Nanobody design against SdhE

An arginine projects from the start of a surface loop on the FAD assembly factor SdhE, from Gammaproteobacteria. The binding site takes in this loop and the neighboring helices, which mix hydrophobic and acidic side chains. The binder is a nanobody (VHH) of 124 residues. Every structure and outcome here is computed, and nothing has been measured.

Target sequence: MSVRSETFRRIQWQCRRGLNEVEVILIPFLEQQFEQLSSEEQQTFEVLLANEDMDLFDWFTRRAVSDEDSVQLLVEKILSCVESKF

Starting nanobody: QVQLVESGGGLVQAGGSLKVSCAASGRTISNDYVAWFRQAPGKEREFVSGIYWNDRLLYADSVKGRFTISRDNTKNTVSLQMDSLKPEDTAVYYCAAHLADDEVILPFVLFRYWGQGTQVTVSS

Numbering runs sequentially along each chain and follows no antibody scheme. At the start, the nanobody's CDR1 meets the target's Arg62 and Glu76, CDR2 lies along the loop and the following helix, and CDR3 reaches target residues Glu21, Ile25, Thr61 and Glu83. Each step makes substitutions in the nanobody's parent sequence, the best design up to that point.

Step 1. Computed for Tyr52→Thr/Pro107→Ile: much weaker binding to the target. In the parent, Tyr52 of CDR2 rests against target Val65 and Gln72 and hydrogen bonds to Gln72 and Glu76, while Pro107 of CDR3 only grazes target Val82. The variant cannot be placed reliably. Threonine is probably too short to replace tyrosine, and removing proline may loosen CDR3, but the two effects cannot be separated. The parent stays.

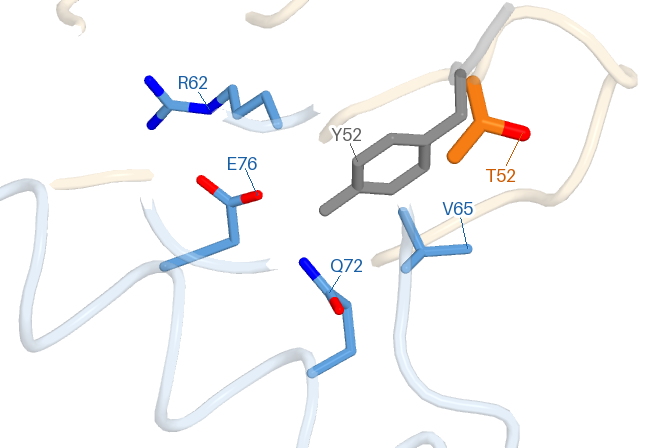
Tyr52→Thr near target Arg62, Val65, Gln72 and Glu76, with the old side chain gray, the new one orange and target residues blue. Only one of the repeated predictions is pictured each time, with dashes for its possible hydrogen bonds; the text follows the consensus of the predictions, so the two can differ.

Step 2. Relative to the parent sequence, Leu106→Val is predicted to leave complex formation about the same. This CDR3 leucine touches target Glu21 and Ile25. Valine keeps Ile25 and trades Glu21 for Phe86, while the binder's Arg56 gains a hydrogen bond to the backbone of target Asp67. A smaller aliphatic group appears acceptable here but brings no advantage, so leucine remains.

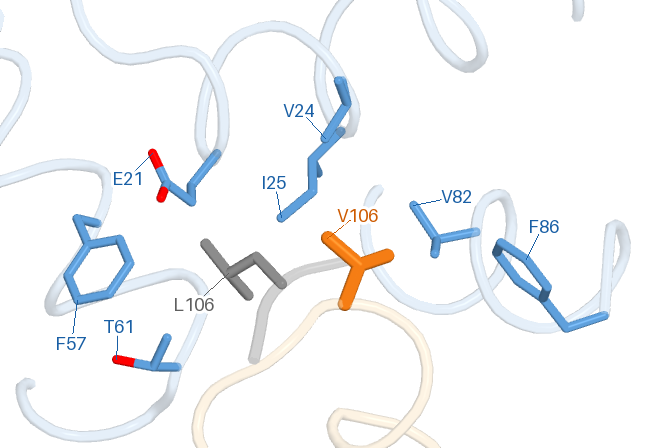
Leu106→Val among target Glu21, Ile25, Phe57, Thr61 and Phe86.

Step 3. With Leu58→Tyr/Val109→Tyr, predicted binding falls far below the parent's. Leu58 of CDR2 sits against target Asp69, Gln72 and Leu73, and Val109 of CDR3 lightly brushes target Phe60 and Arg62. No dependable binding geometry emerges for the variant. Either aromatic ring could crowd the space an aliphatic side chain occupied, and neither is kept.

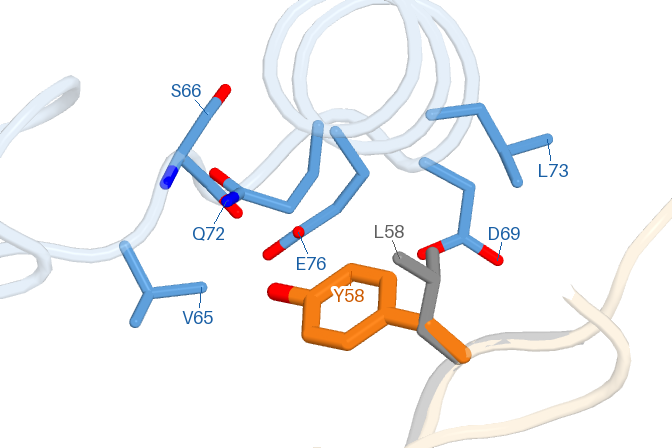
Leu58→Tyr, with the variant laid onto the earlier design's pose, near target Asp69, Gln72 and Leu73.

Step 4. Computed for Arg56→Pro: much weaker binding. This CDR2 arginine lies along target Val65 and Asp67, hydrogen bonds to the backbone of Ser66 and forms a salt bridge with Asp69. With proline, the position of the nanobody becomes uncertain. Proline has no charge or hydrogen bond donor and restricts the backbone, any of which could matter beside this acidic stretch. Arginine stays.

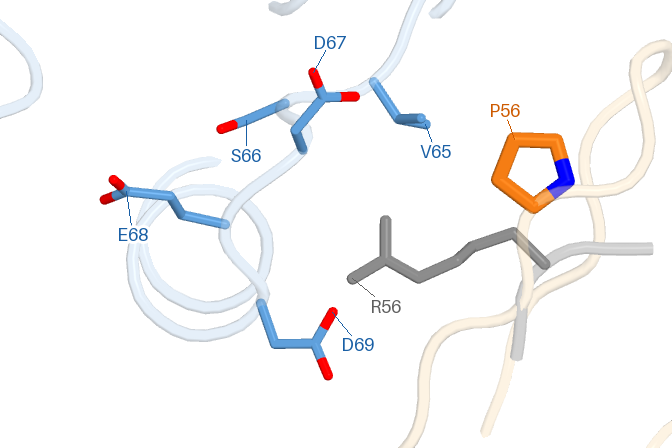
Arg56→Pro beside target Val65, Ser66, Asp67 and Asp69.

Step 5. Relative to the parent sequence, Asp102→Glu is predicted to favor complex formation. Neither side chain at this CDR3 position touches the target consistently. Elsewhere, the binder's His98 gains contact with target Arg62 and its Val109 with target Val82, while its Arg56 leaves target Val65. The longer side chain may alter how CDR3 settles, but no direct contact explains the gain. Glu102 is carried forward.

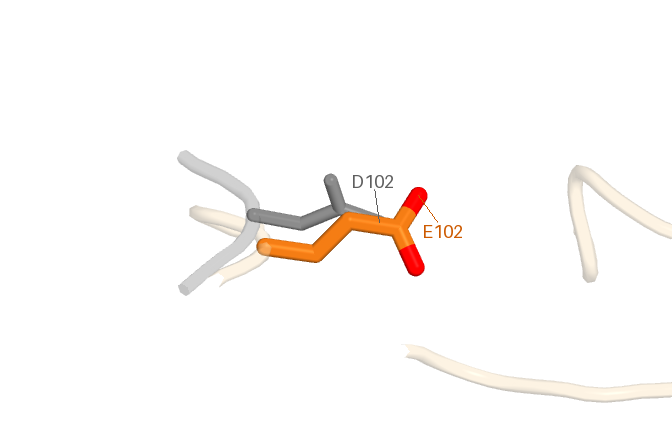
Asp102→Glu, with no target residue close enough to be drawn.

Step 6. For Val109→Gly, the prediction is weakened binding. Valine now nestles against target Leu79 and Val82, and its backbone hydrogen bonds to target Arg62. Glycine keeps that bond and adds a backbone-to-backbone one with target Phe60, but gives up the hydrophobic contacts. The binder's Val104 also loses target Thr61, and its Leu106 loses target Ile25 and Phe60. Valine seems to help seat the surrounding loop, and it is retained.

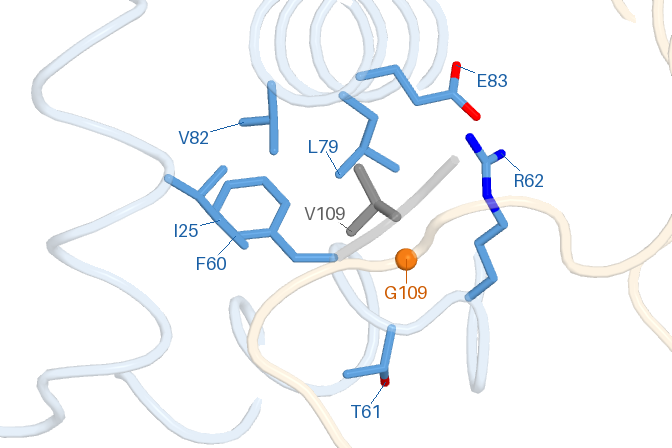
Val109→Gly near target Phe60, Arg62, Leu79 and Val82.

Step 7. Computed for Arg56→Ser/Leu58→Ala: much weaker binding. In the parent, these two CDR2 residues cover target Ser66, Asp67, Asp69, Gln72 and Leu73. The variant has no trustworthy placement. Shortening both removes a positive charge and much hydrophobic surface, a plausible cause, although the share of each is unknown. The parent stands.

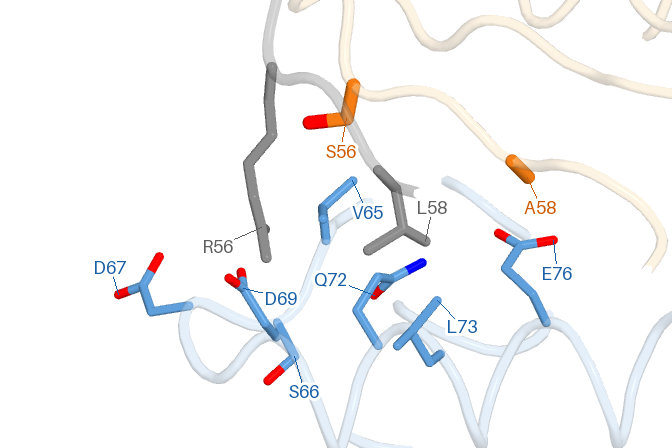
Arg56→Ser/Leu58→Ala facing target Ser66, Asp67, Asp69, Gln72 and Leu73.

Step 8. Relative to the parent sequence, Leu58→Ile is predicted to disfavor complex formation. Isoleucine meets the same target residues, Asp69, Gln72 and Leu73. However, the binder's Asp61 comes close to the like-charged target Glu41, and its Val109 loses target Val82, although its Pro107 gains target Val24. Branching nearer the backbone may shift the whole nanobody, a cost that the local contacts do not reveal. Leu58 stays.

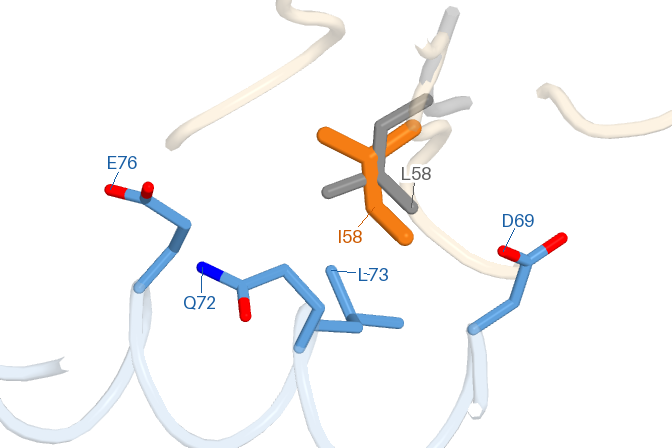
Leu58→Ile against target Asp69, Gln72, Leu73 and Glu76.

Step 9. With Leu106→Asn/Pro107→Phe, predicted binding drops sharply. In the current parent, Leu106 fills a largely hydrophobic patch formed by target Glu21, Ile25, Phe57, Phe60 and Thr61, and Pro107 skims target Ile25 and Val82. The variant settles into no reliable arrangement. A polar amide would suit that patch poorly, but replacing proline with a bulky ring could also be responsible. Both substitutions are dropped.

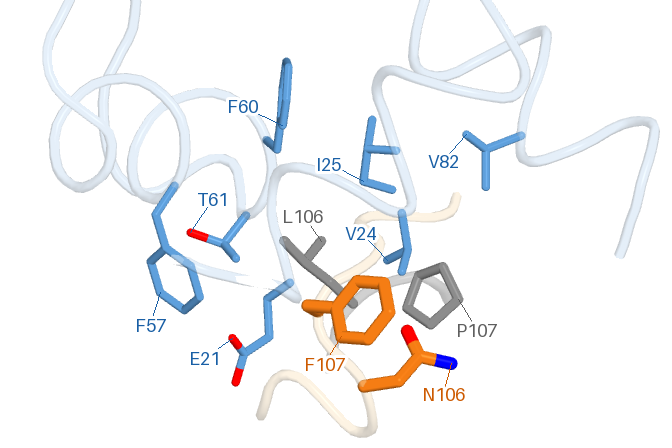
Leu106→Asn/Pro107→Phe, with the variant laid onto the earlier design's pose, near target Glu21, Ile25, Phe57, Phe60 and Val82.

Step 10. Computed for Tyr33→Trp: tighter binding. The CDR1 tyrosine touches target Arg62 and Glu76 and hydrogen bonds to the latter. Tryptophan keeps Arg62 and exchanges Glu76 for Val65, while the binder's Tyr52 loses its contact and hydrogen bond with target Gln72. The broader indole ring probably covers the target loop well enough to outweigh these polar losses. Trp33 joins the parent sequence.

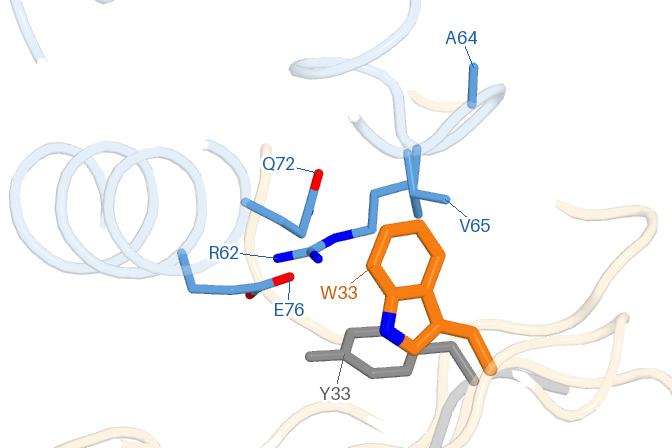
Tyr33→Trp near target Arg62, Ala64, Val65 and Glu76.

Step 11. Relative to the parent sequence, Leu110→Gly is predicted to favor complex formation. The CDR3 leucine leans on target Glu83, which glycine hardly reaches, and the binder's Val109 loses its backbone hydrogen bond to target Arg62. These losses do not explain the gain. Leucine may be a poor neighbor for a carboxylate, or glycine may let the loop turn more easily. Gly110 is carried forward.

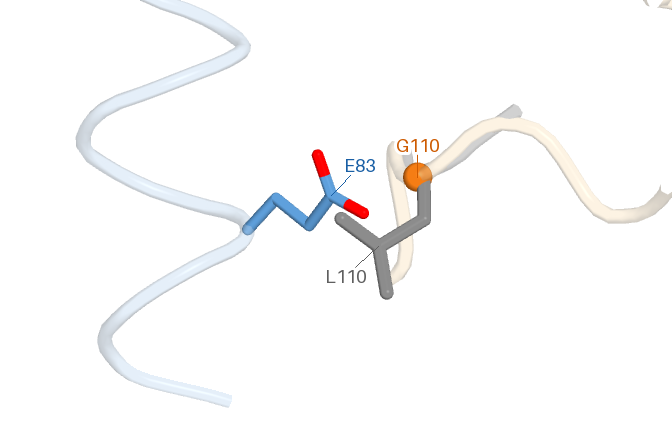
Leu110→Gly beside target Glu83.

Step 12. For Trp53→Leu/Phe111→Leu, the prediction is improved binding. Trp53 of CDR2 lies over target Arg63, Ala64 and Val65, whereas Leu53 makes no lasting contact. At CDR3 position 111, both side chains touch target Arg62. The binder's Trp33 picks up target Arg63 and Ala64, and its His98 gains a hydrogen bond to the backbone of target Arg62. Removing bulk may let Trp33 take over the loop, but neither substitution can be credited alone. Both are kept.

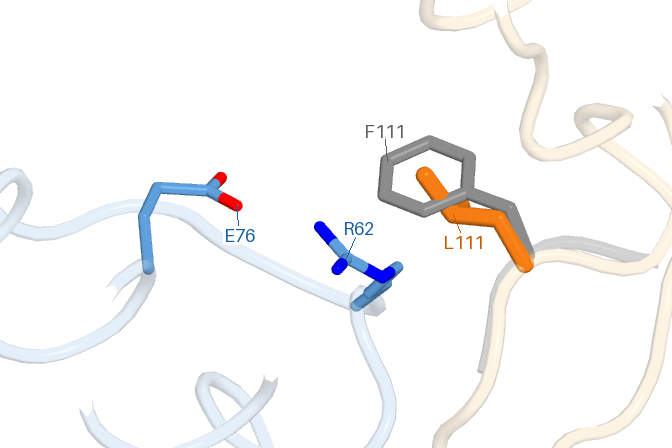
Phe111→Leu near target Arg62 and Glu76.

Step 13. Computed for Arg56→Lys/Val109→Phe: much weaker binding. Lysine preserves the salt bridge to target Asp69 and touches Val65, but lacks arginine's contacts with Ser66 and Asp67. Phenylalanine moves from valine's site at target Leu79, Val82 and Glu83 to Ile25, Phe60 and Thr61. The binder's Leu106 loses target Ile25, its Trp33 loses target Arg63, and the His98 hydrogen bond disappears. The ring may intrude on the space of Leu106, though lysine could contribute too. The parent stays.

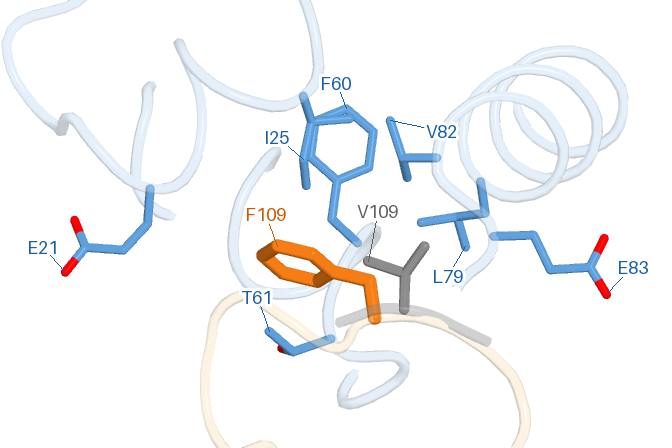
Val109→Phe among target Ile25, Phe60, Thr61, Leu79, Val82 and Glu83.

Step 14. Relative to the parent sequence, Gly110→Asn is predicted to strongly disfavor complex formation. Asparagine restores close contact with target Glu83, but the binder's framework Arg45 loses its salt bridge to that residue. The His98 hydrogen bond and the contact of Pro107 with target Phe86 also go. The binder's Arg112 gains a salt bridge with target Glu76 but approaches the like-charged Arg62. Since both leucine and asparagine trail glycine, the need is probably for space or backbone freedom. Gly110 remains.

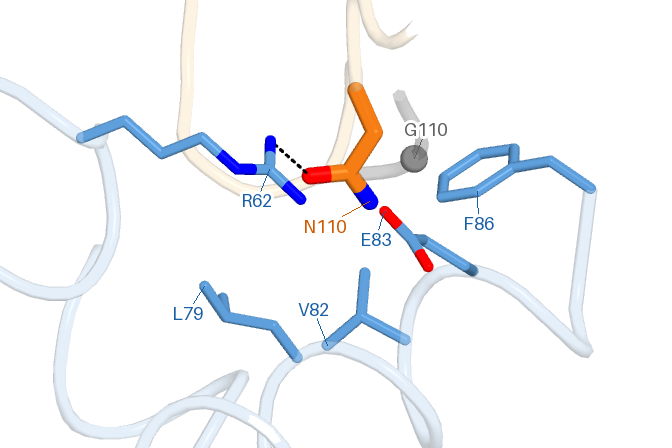
Gly110→Asn near target Arg62, Val82, Glu83 and Phe86.

Step 15. With Leu111→Ile, predicted binding weakens. Both isomers touch target Arg62, but the binder's Trp33 loses target Arg63, Ala64 and Val65. New contacts from the binder's Tyr52 to target Gln72, and from its Arg56 to the backbone of target Asp67, apparently do not compensate. Side chain shape at 111 seems to influence how Trp33 meets the loop. Leucine is retained.

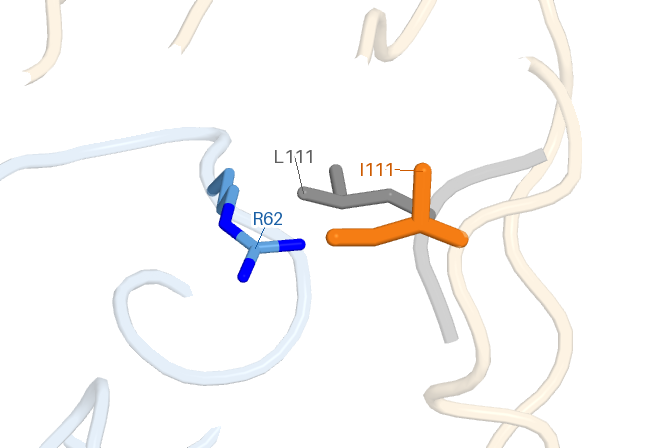
Leu111→Ile beside target Arg62.

Step 16. Computed for Leu106→Tyr/Leu111→Phe: much weaker binding. Tyrosine holds none of leucine's contacts with target Glu21, Ile25, Phe57, Phe60 and Thr61, while Phe111 still touches target Arg62. The binder's Trp33 loses target Arg63, its Phe108 loses target Phe86, and the His98 hydrogen bond is gone. Tyrosine may be too large for the patch, but its effect is not isolated from that of Phe111. Neither is kept.

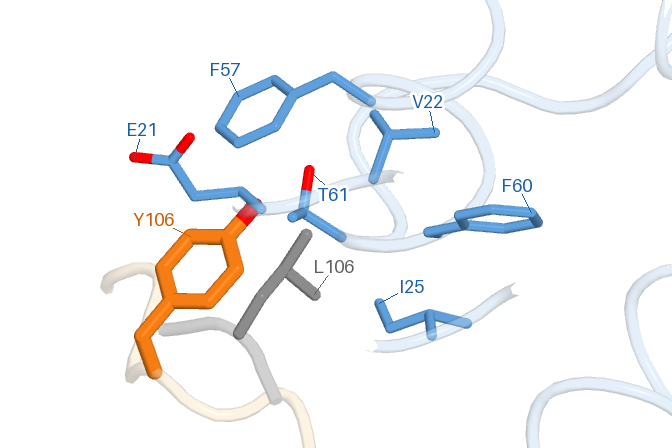
Leu106→Tyr near target Glu21, Ile25, Phe57, Phe60 and Thr61.

Step 17. Relative to the parent sequence, Arg56→Tyr/Val109→Pro is predicted to disfavor complex formation. Tyrosine touches target Val65 and hydrogen bonds to Asp69, but the salt bridge and the contacts with Ser66 and Asp67 are lost. Proline keeps target Leu79 and Val82 and exchanges Glu83 for Ile25. The missing charge is a plausible cost, as is proline's constraint on CDR3. The parent stays.

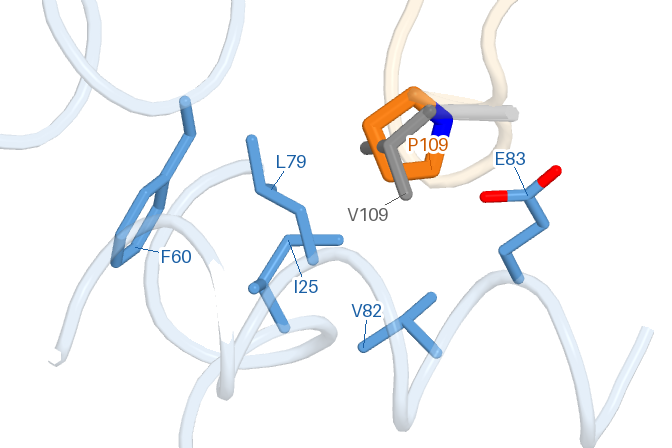
Val109→Pro among target Ile25, Leu79, Val82 and Glu83.

The best design overall comes from step 12 and carries Tyr33→Trp/Trp53→Leu/Asp102→Glu/Leu110→Gly/Phe111→Leu. Its predicted binding is far better than that of the starting nanobody, and its interface is modelled with confidence.

Final nanobody: QVQLVESGGGLVQAGGSLKVSCAASGRTISNDWVAWFRQAPGKEREFVSGIYLNDRLLYADSVKGRFTISRDNTKNTVSLQMDSLKPEDTAVYYCAAHLADEEVILPFVGLRYWGQGTQVTVSS

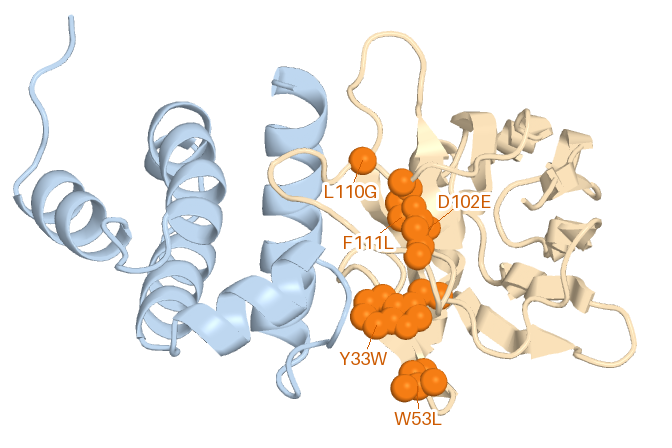
The whole final complex, with the target pale blue, the binder pale orange and the side chains that differ from the start as orange spheres.

The predictions favor a binder that covers the target loop from Arg62 to Val65 with a broad aromatic ring, Trp33, supported at Arg62 by His98 and Leu111. Leucine at 53 accompanies this arrangement, though it is never tested alone. The acidic stretch around target Asp69 suits Arg56, which supplies both charge and a hydrogen bond to the target backbone. The adjoining helix takes the binder's Leu58, Phe47 and Tyr52, the last hydrogen bonding to target Glu76.

In CDR3, the predictions favor modest aliphatic side chains: leucine or valine at 106 for the patch around target Ile25, and valine at 109 for target Leu79 and Val82. Glycine is preferred at 110, where it may leave room for the binder's Arg45 to pair with target Glu83. Glutamate is preferred to aspartate at 102, without a direct contact to explain it.

Single substitutions argue against proline at 56, glycine at 109, leucine or asparagine at 110, and isoleucine at 58 or 111. Aromatic rings at 58, 106 and 109, and replacements of Tyr52 or Pro107, also go with much weaker predicted binding, but that evidence comes only from paired substitutions.